Reading a Nanobody Interface with Coenzyme PQQ Synthesis Protein D

The target is coenzyme PQQ synthesis protein D from Thioclava sp. SK-1, and the binder is a nanobody (VHH).

Target sequence: MIAGADIPVVPRGVRVHWDRVREGWVLLGPERAITLDPIAHAIMTEIDGARSFDQIVAALAEKYQAPAAEIAKDSAGFLTALLNRRFLETAR

Starting nanobody: QVQLQESGGGLVQAGGSLRLSCAASGNTFNLGPMGWYRQAPGKEREFVAAIMRAGPAHYADSVKGRFTISRDNAKNTVYLQMNSLKPEDTAVYYCASNFGAYWGQGTQVTVSS

The two are predicted to dock like this:
Amino acid sequence: MIAGADIPVVPRGVRVHWDRVREGWVLLGPERAITLDPIAHAIMTEIDGARSFDQIVAALAEKYQAPAAEIAKDSAGFLTALLNRRFLETAR
Amino acid sequence: QVQLQESGGGLVQAGGSLRLSCAASGNTFNLGPMGWYRQAPGKEREFVAAIMRAGPAHYADSVKGRFTISRDNAKNTVYLQMNSLKPEDTAVYYCASNFGAYWGQGTQVTVSS
Repeated sequence: MIAGADIPVVPRGVRVHWDRVREGWVLLGPERAITLDPIAHAIMTEIDGARSFDQIVAALAEKYQAPAAEIAKDSAGFLTALLNRRFLETAR
Repeated sequence: QVQLQESGGGLVQAGGSLRLSCAASGNTFNLGPMGWYRQAPGKEREFVAAIMRAGPAHYADSVKGRFTISRDNAKNTVYLQMNSLKPEDTAVYYCASNFGAYWGQGTQVTVSS
């Protein structure tokens, strides 16, 4: 489970990539890729290796003019799944 | 476990409209964003629209202005209003939640000329 104080980091060997053939965003890892819908892509663009999950949620809440608690619910499952699949890490 | 059940598909003439529904049941705590994807014969599944629990919605360029996604969080149901349908919209439409963690069985939409 990603926690509010966790600082997500895109690990070495993983990157957000525009797939020109499919005209969509993907998260590329060493051995496979995950398709990113526009919501998933919006979350990924906030990950900078410096901000905590709480700070990322606050940024998305401001961007979408939406309650931070609901943004957290929209985001937590995705980032937790990426942590479990090793497409994301936490600092510390 | 989450179960997603689509409904509302069918046959319609070009220029017509359909409204798809997707009801979620089971452990709906983890629904997250909900949305629609479609797959035409011989093609890869493509994104159509998704809506955050928080309210914001996103659309594929090919459907902007014609399709509207909405959700009722109290009913755990997402809707896709499809207007000005084109033969190119013919596909099986799949409901998904939590970024593809859960998928419905799909509902066929056929748009005839």

The site is mostly helical. It combines the target's nonpolar and aromatic I39, A40, I43, Y64, I71 and F78 with its charged E70, K73 and D74, and extends to T35 in a strand and R22 and D37 in loops. Numbering runs sequentially along each chain rather than following an antibody scheme.

All structures and binding outcomes here are computed predictions, not laboratory measurements. Every substitution is in the nanobody, and each variant is built on and compared with the reference, the best design up to that point. Substitutions carry forward only when their variant becomes the reference.

1. Q: What does P33V do in CDR1? A: The calculation disfavors it. Valine touches target I39 and D74 just as proline does, but binder H58 loses its contact and hydrogen bond with target Y64, while binder M52 gains target I71. Proline restricts the backbone, so replacing it may shift the neighboring CDR2. The starting design remains the reference.

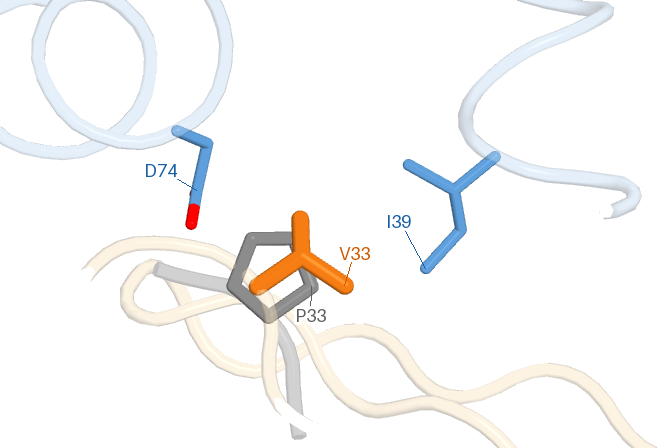
P33V beside target I39 and D74, with the old side chain gray, the new one orange and target residues blue. Throughout, dashed lines are the polar contacts of just the one model drawn; a bond that most other predictions lack is treated as absent in the text.

2. Q: How does R53K+P56V fare in CDR2? A: The pair is predicted to weaken binding. Lysine keeps the backbone hydrogen bond to target D74 but, despite its positive charge, loses arginine's salt bridge with target E70. Valine still meets target Y64, although binder M52 and H58 lose interactions with that ring. Either substitution could be responsible, and neither is kept.

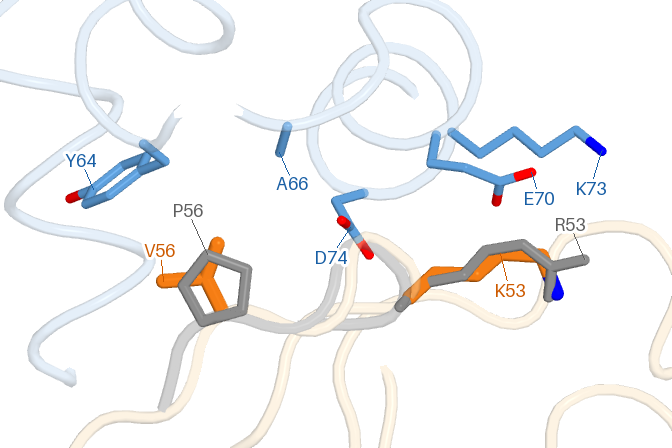
R53K+P56V with target Y64, E70, K73 and D74.

3. Q: What about P56W? A: It is strongly disfavored by the calculation. The reference's proline rests against target Y64, whereas with tryptophan the complex cannot be modelled reliably. The large indole may not fit, or CDR2 may depend on proline for its shape.

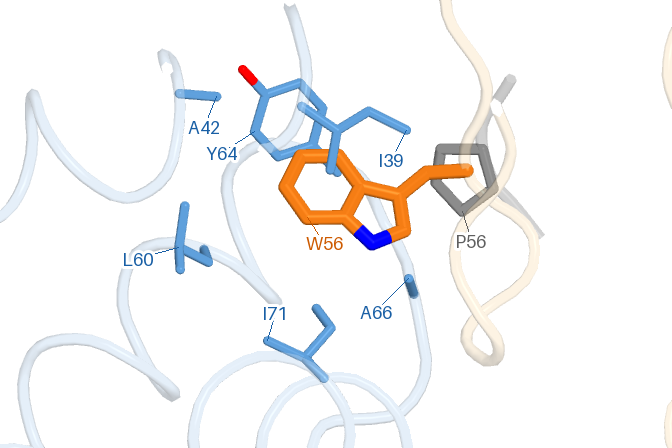
P56W near target I39, L60, Y64 and I71.

4. Q: What follows from F99L in CDR3? A: It is predicted to strengthen binding greatly, and it becomes the reference. Leucine retains phenylalanine's contacts with target I39, A40 and F78 and gives up those with D37 and I43. Binder H58 also loses its hydrogen bond to target Y64. Lost contacts do not explain a gain, but the rigid phenyl ring may be too bulky to sit comfortably here.

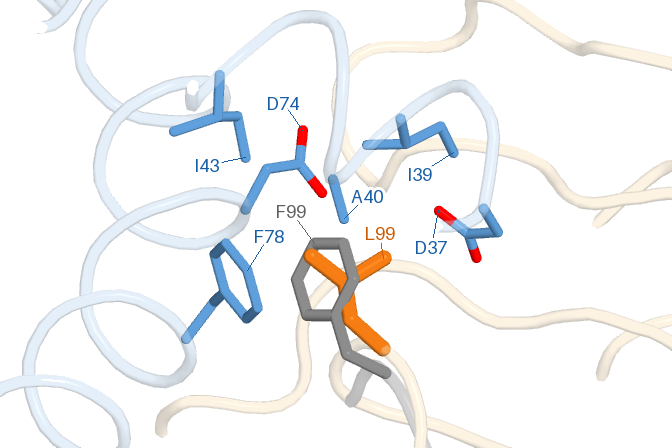
F99L among target D37, I39, A40, I43 and F78.

5. Q: How does the calculation treat R53H+P56M? A: It disfavors the pair heavily. Histidine reduces the salt bridge with target E70 to a hydrogen bond, and methionine takes over proline's contact with target Y64. Nearby, binder A54 leaves target I71 and binder H58 leaves Y64. This suggests that CDR2 sits differently, though the two substitutions cannot be separated. The reference stands.

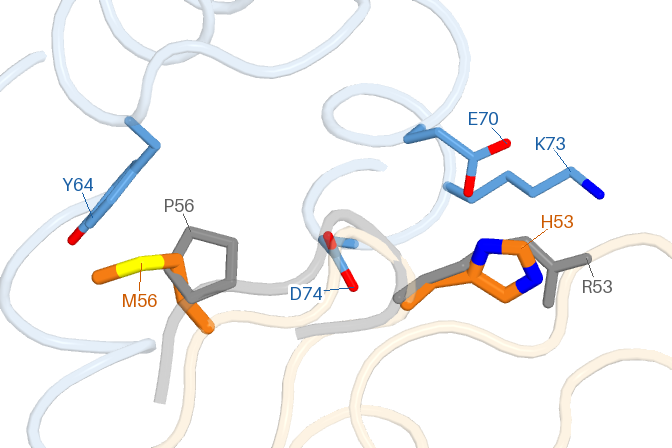
R53H+P56M with target Y64, E70, K73 and D74.

6. Q: What happens with F29E in CDR1? A: Predicted binding is essentially unchanged, so the reference stays. Glutamate, like phenylalanine, only grazes target K73 and forms no salt bridge with it. Binder H58 trades its packing against target Y64 for a hydrogen bond. Opposite charges presumably offer little when they scarcely meet.

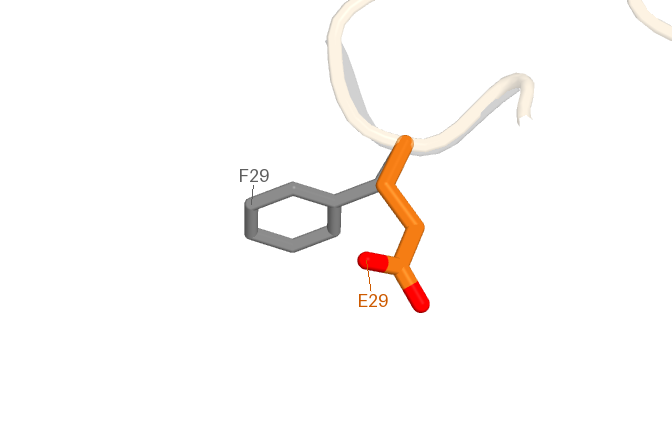
F29E, with no target residue close enough to be drawn.

7. Q: What is the effect of M52W in CDR2? A: The calculation favors it, and this variant is the new reference. Tryptophan keeps methionine's contacts with target I39, Y64 and D74 and extends to I43 and I71. Binder A50 now touches target I39, while binder A54 loses target I71 and its backbone hydrogen bond to D74. The broad indole probably covers the nonpolar surface between the helices well enough to outweigh those losses.

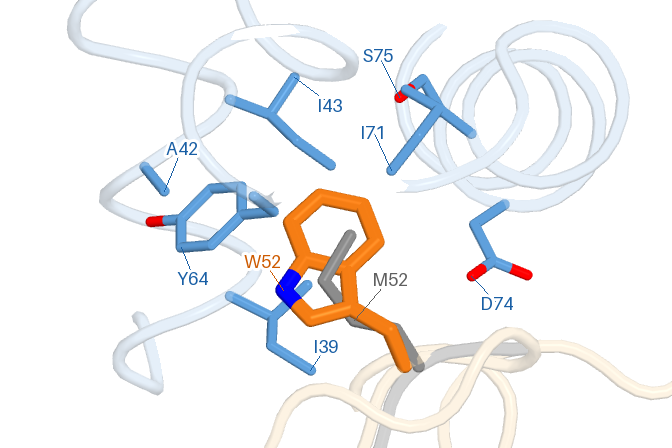
M52W among target I39, I43, Y64, I71 and D74.

8. Q: And W52I at the same position? A: This is predicted to weaken binding severely, and tryptophan stays. No dependable complex emerges, so isoleucine's contacts cannot be read. Its short, branched side chain probably cannot span the surface from target I39 and I43 to Y64 and I71. Being hydrophobic appears not to be enough.

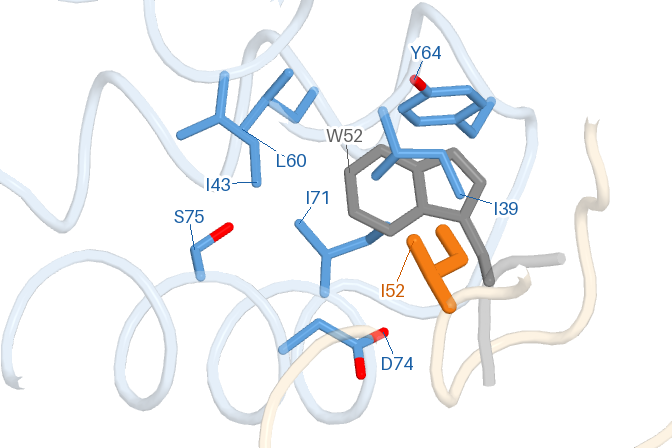
W52I near target I39, I43, Y64, I71 and D74.

9. Q: Where does I51T+R53L lead? A: The pair is strongly disfavored by the calculation and is dropped. The nanobody's placement becomes uncertain. Leucine cannot reproduce arginine's salt bridge with target E70. Binder I51 only brushes target I39, but this position usually faces the nanobody's own core, where polar threonine could unsettle CDR2. Either explanation is possible.

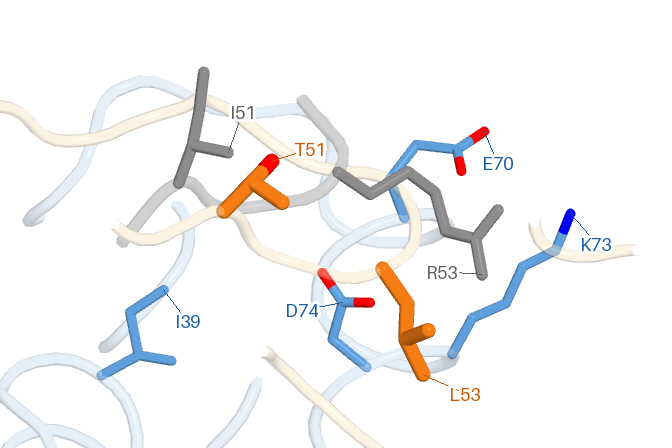
I51T+R53L near target I39, E70, K73 and D74.

10. Q: What does A50T+R53H do in CDR2? A: It leaves predicted binding about level and is not carried forward. Threonine keeps alanine's contact with target I39 and adds a hydrogen bond to target D37. Histidine again replaces the salt bridge to target E70 with a hydrogen bond. A gain may offset a loss, or both may be harmless. Histidine's tolerability here casts suspicion on P56M in variant 5, although the backgrounds differ.

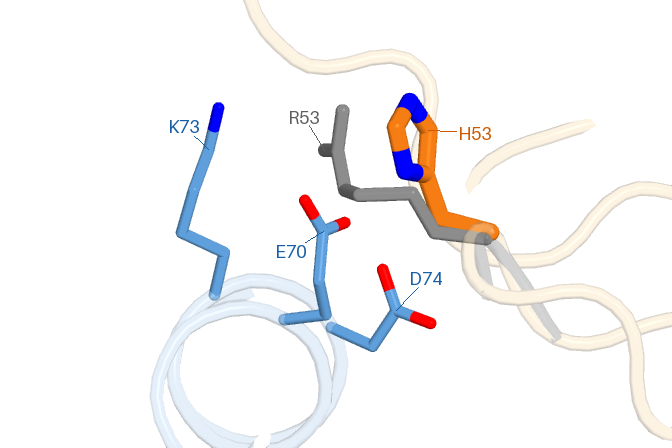
R53H beside target E70, K73 and D74.

11. Q: How does W52Y compare with the reference? A: The calculation disfavors it sharply, and the reference holds. Tryptophan lies against target I39, I43, Y64, I71 and D74, but tyrosine yields no trustworthy arrangement of the two chains. Its smaller ring and polar tip may suit this largely nonpolar hollow poorly. Methionine does give a complex, so shape may matter more than aromaticity.

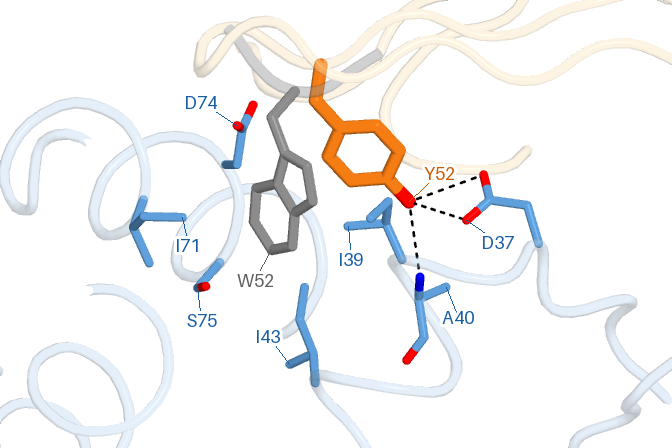
W52Y near target I39, I43, I71 and D74.

12. Q: What comes of R53Y? A: It is predicted to weaken binding, so arginine stays. Tyrosine still touches target E70 and keeps the backbone hydrogen bond to target D74, while binder F29 gains a backbone hydrogen bond to target K73. The salt bridge disappears, however, and unlike histidine, tyrosine makes no hydrogen bond to E70 in its place. That is a plausible source of the loss.

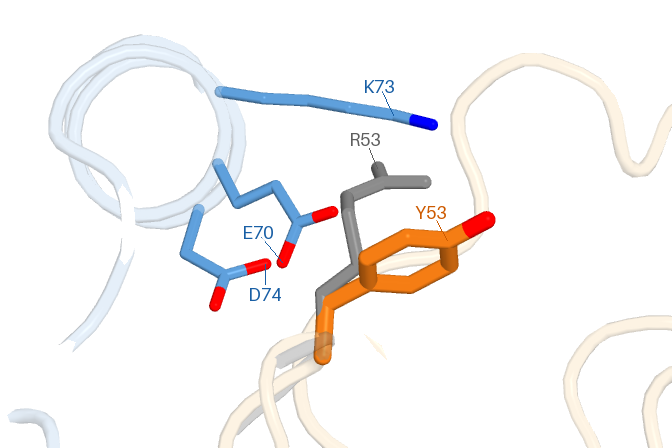
R53Y beside target E70, K73 and D74.

13. Q: How is L99N received in CDR3? A: The calculation finds little difference, and leucine is retained. Asparagine loses target I39, keeps A40 and F78, adds L36, and hydrogen-bonds to the backbone of T35 and D37. Binder N98 also reaches target F78. These new interactions seem to repay the lost nonpolar contact. Leucine and asparagine are similar in size, which supports the idea that phenylalanine is too bulky.

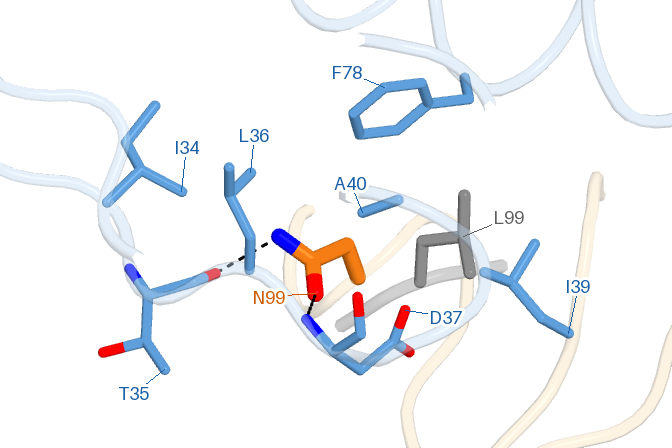
L99N with target T35, L36, D37, I39, A40 and F78.

14. Q: What does A54S change in CDR2? A: Predicted binding hardly moves, and alanine remains. Serine touches target E70 as alanine does, and its hydroxyl finds no hydrogen-bond partner on the target. The backbone hydrogen bond between binder F29 and target K73 reappears without evident benefit. Either small side chain seems acceptable here.

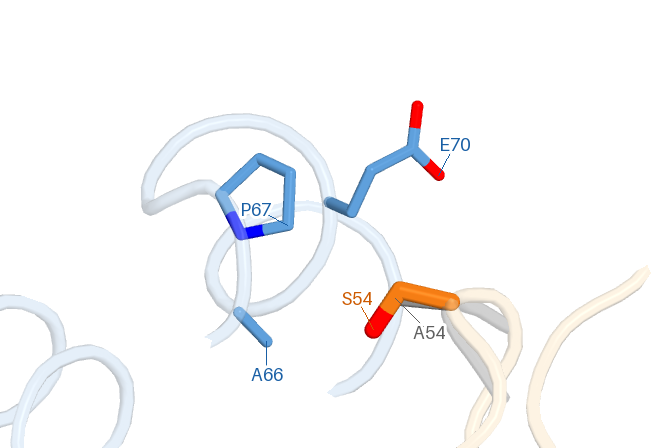
A54S near target A66, P67 and E70.

15. Q: What is the outcome of I51V+H58T? A: A large weakening of binding is predicted, and both are discarded. Valine, like isoleucine, lies at the fringe of target I39. Histidine contacts target P38, I39 and Y64, but the shorter threonine reaches only P38. That loss makes H58T the more obvious suspect, though an effect of I51V inside the nanobody cannot be excluded.

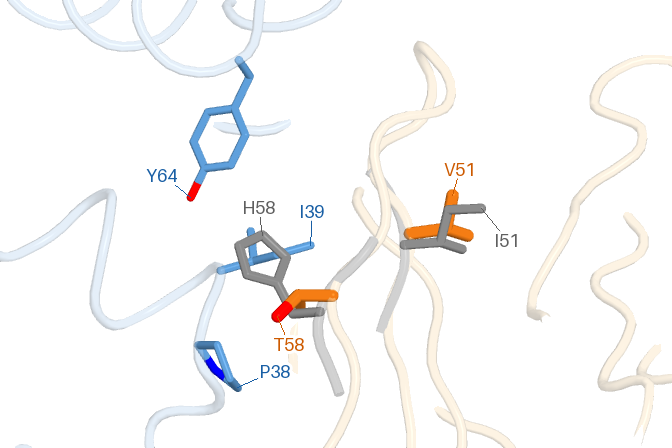
I51V+H58T with target P38, I39 and Y64.

16. Q: What about F29S+G100R, in CDR1 and CDR3? A: The pair is favored by the calculation and becomes the reference. Neither original residue has a persistent contact with the target. Now S29 makes a backbone hydrogen bond to target K73, and the long side chain of R100 rests against target T35 without forming a salt bridge. The K73 bond also occurs in variants 12 and 14 without an improvement, so it is an incomplete explanation. Neither substitution is tested alone, and the credit belongs to the pair.

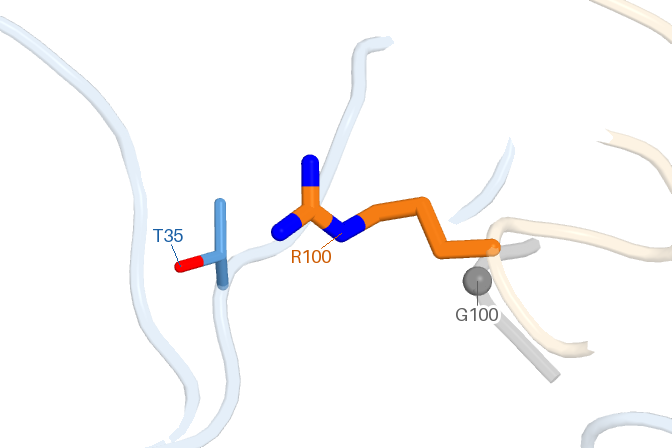
G100R beside target T35.

17. Q: How does W52Y fare on this reference? A: Once more the calculation strongly disfavors it, and tryptophan stays. As in variant 11, no reliable complex is obtained. The substitutions at binder positions 29 and 100 apparently cannot make up for losing the indole's fit against target I39, I43, Y64 and I71.

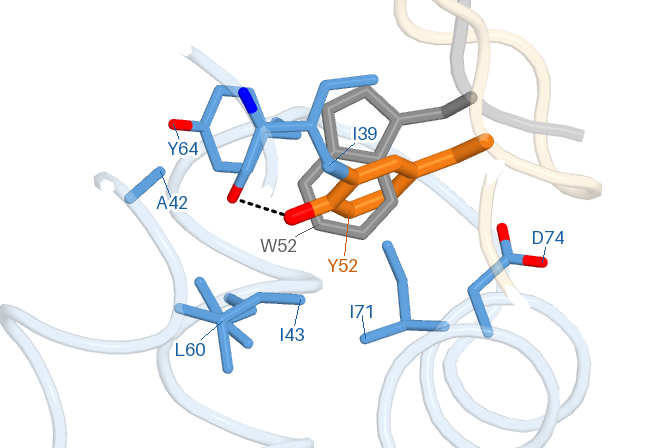
W52Y near target I39, I43, L60, Y64 and I71.

18. Q: What does R53D do? A: It is predicted to weaken binding drastically and is not kept. The model cannot place the nanobody with any certainty. Arginine pairs with target E70 despite the like charge of target K73 nearby. Aspartate removes that bridge and brings negative charge toward both E70 and D74, where repulsion probably outweighs any attraction to K73.

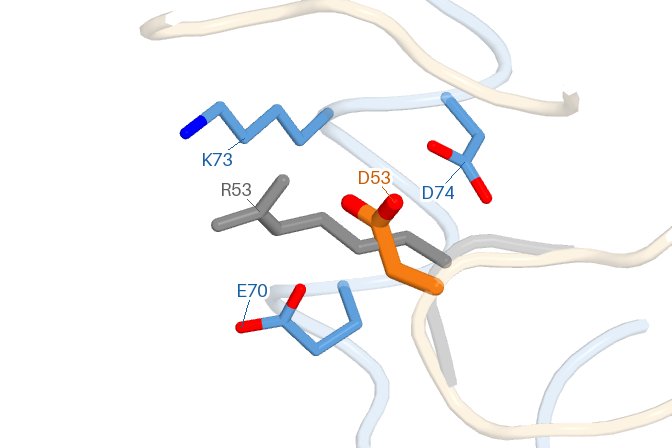
R53D laid onto the earlier design's pose, with target E70, K73 and D74.

The best design overall is variant 16, which carries F29S+M52W+F99L+G100R. Its complex is modelled with confidence, and its predicted binding is far stronger than that of the starting nanobody.

Final nanobody: QVQLQESGGGLVQAGGSLRLSCAASGNTSNLGPMGWYRQAPGKEREFVAAIWRAGPAHYADSVKGRFTISRDNAKNTVYLQMNSLKPEDTAVYYCASNLRAYWGQGTQVTVSS

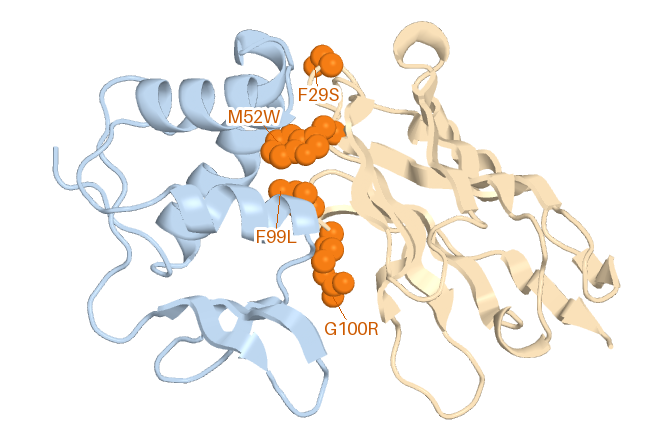
The whole final complex, with the target pale blue, the binder pale orange and side chains that differ from the start as orange spheres.

What, then, does this target want from a binder? At the center, the predictions favor tryptophan at binder position 52, covering target I39, I43, Y64 and I71. Methionine does less well there, and isoleucine and tyrosine are strongly disfavored. At position 99, beside target A40 and F78, they favor a medium-sized side chain over phenylalanine, either nonpolar leucine or asparagine bonding to the target's backbone.

At binder position 53, the predictions favor arginine paired with target E70. Histidine is tolerated alongside A50T, while tyrosine and especially aspartate are best avoided. They also favor keeping binder P33 against target I39 and P56 against target Y64. The case for keeping I51 and H58 is less direct, because it rests on paired substitutions.

Around the rim, the calculation favors binder S29 and R100 together and accepts alanine or serine at position 54. The final model also has framework contacts that no variant tests: binder Y37 hydrogen-bonds to target D37, binder E44 forms a salt bridge with target R22, and binder F47 lies against target D37 and P38. Across the site, the predictions favor matching each side chain's size, shape and charge to its surroundings over simply adding contacts.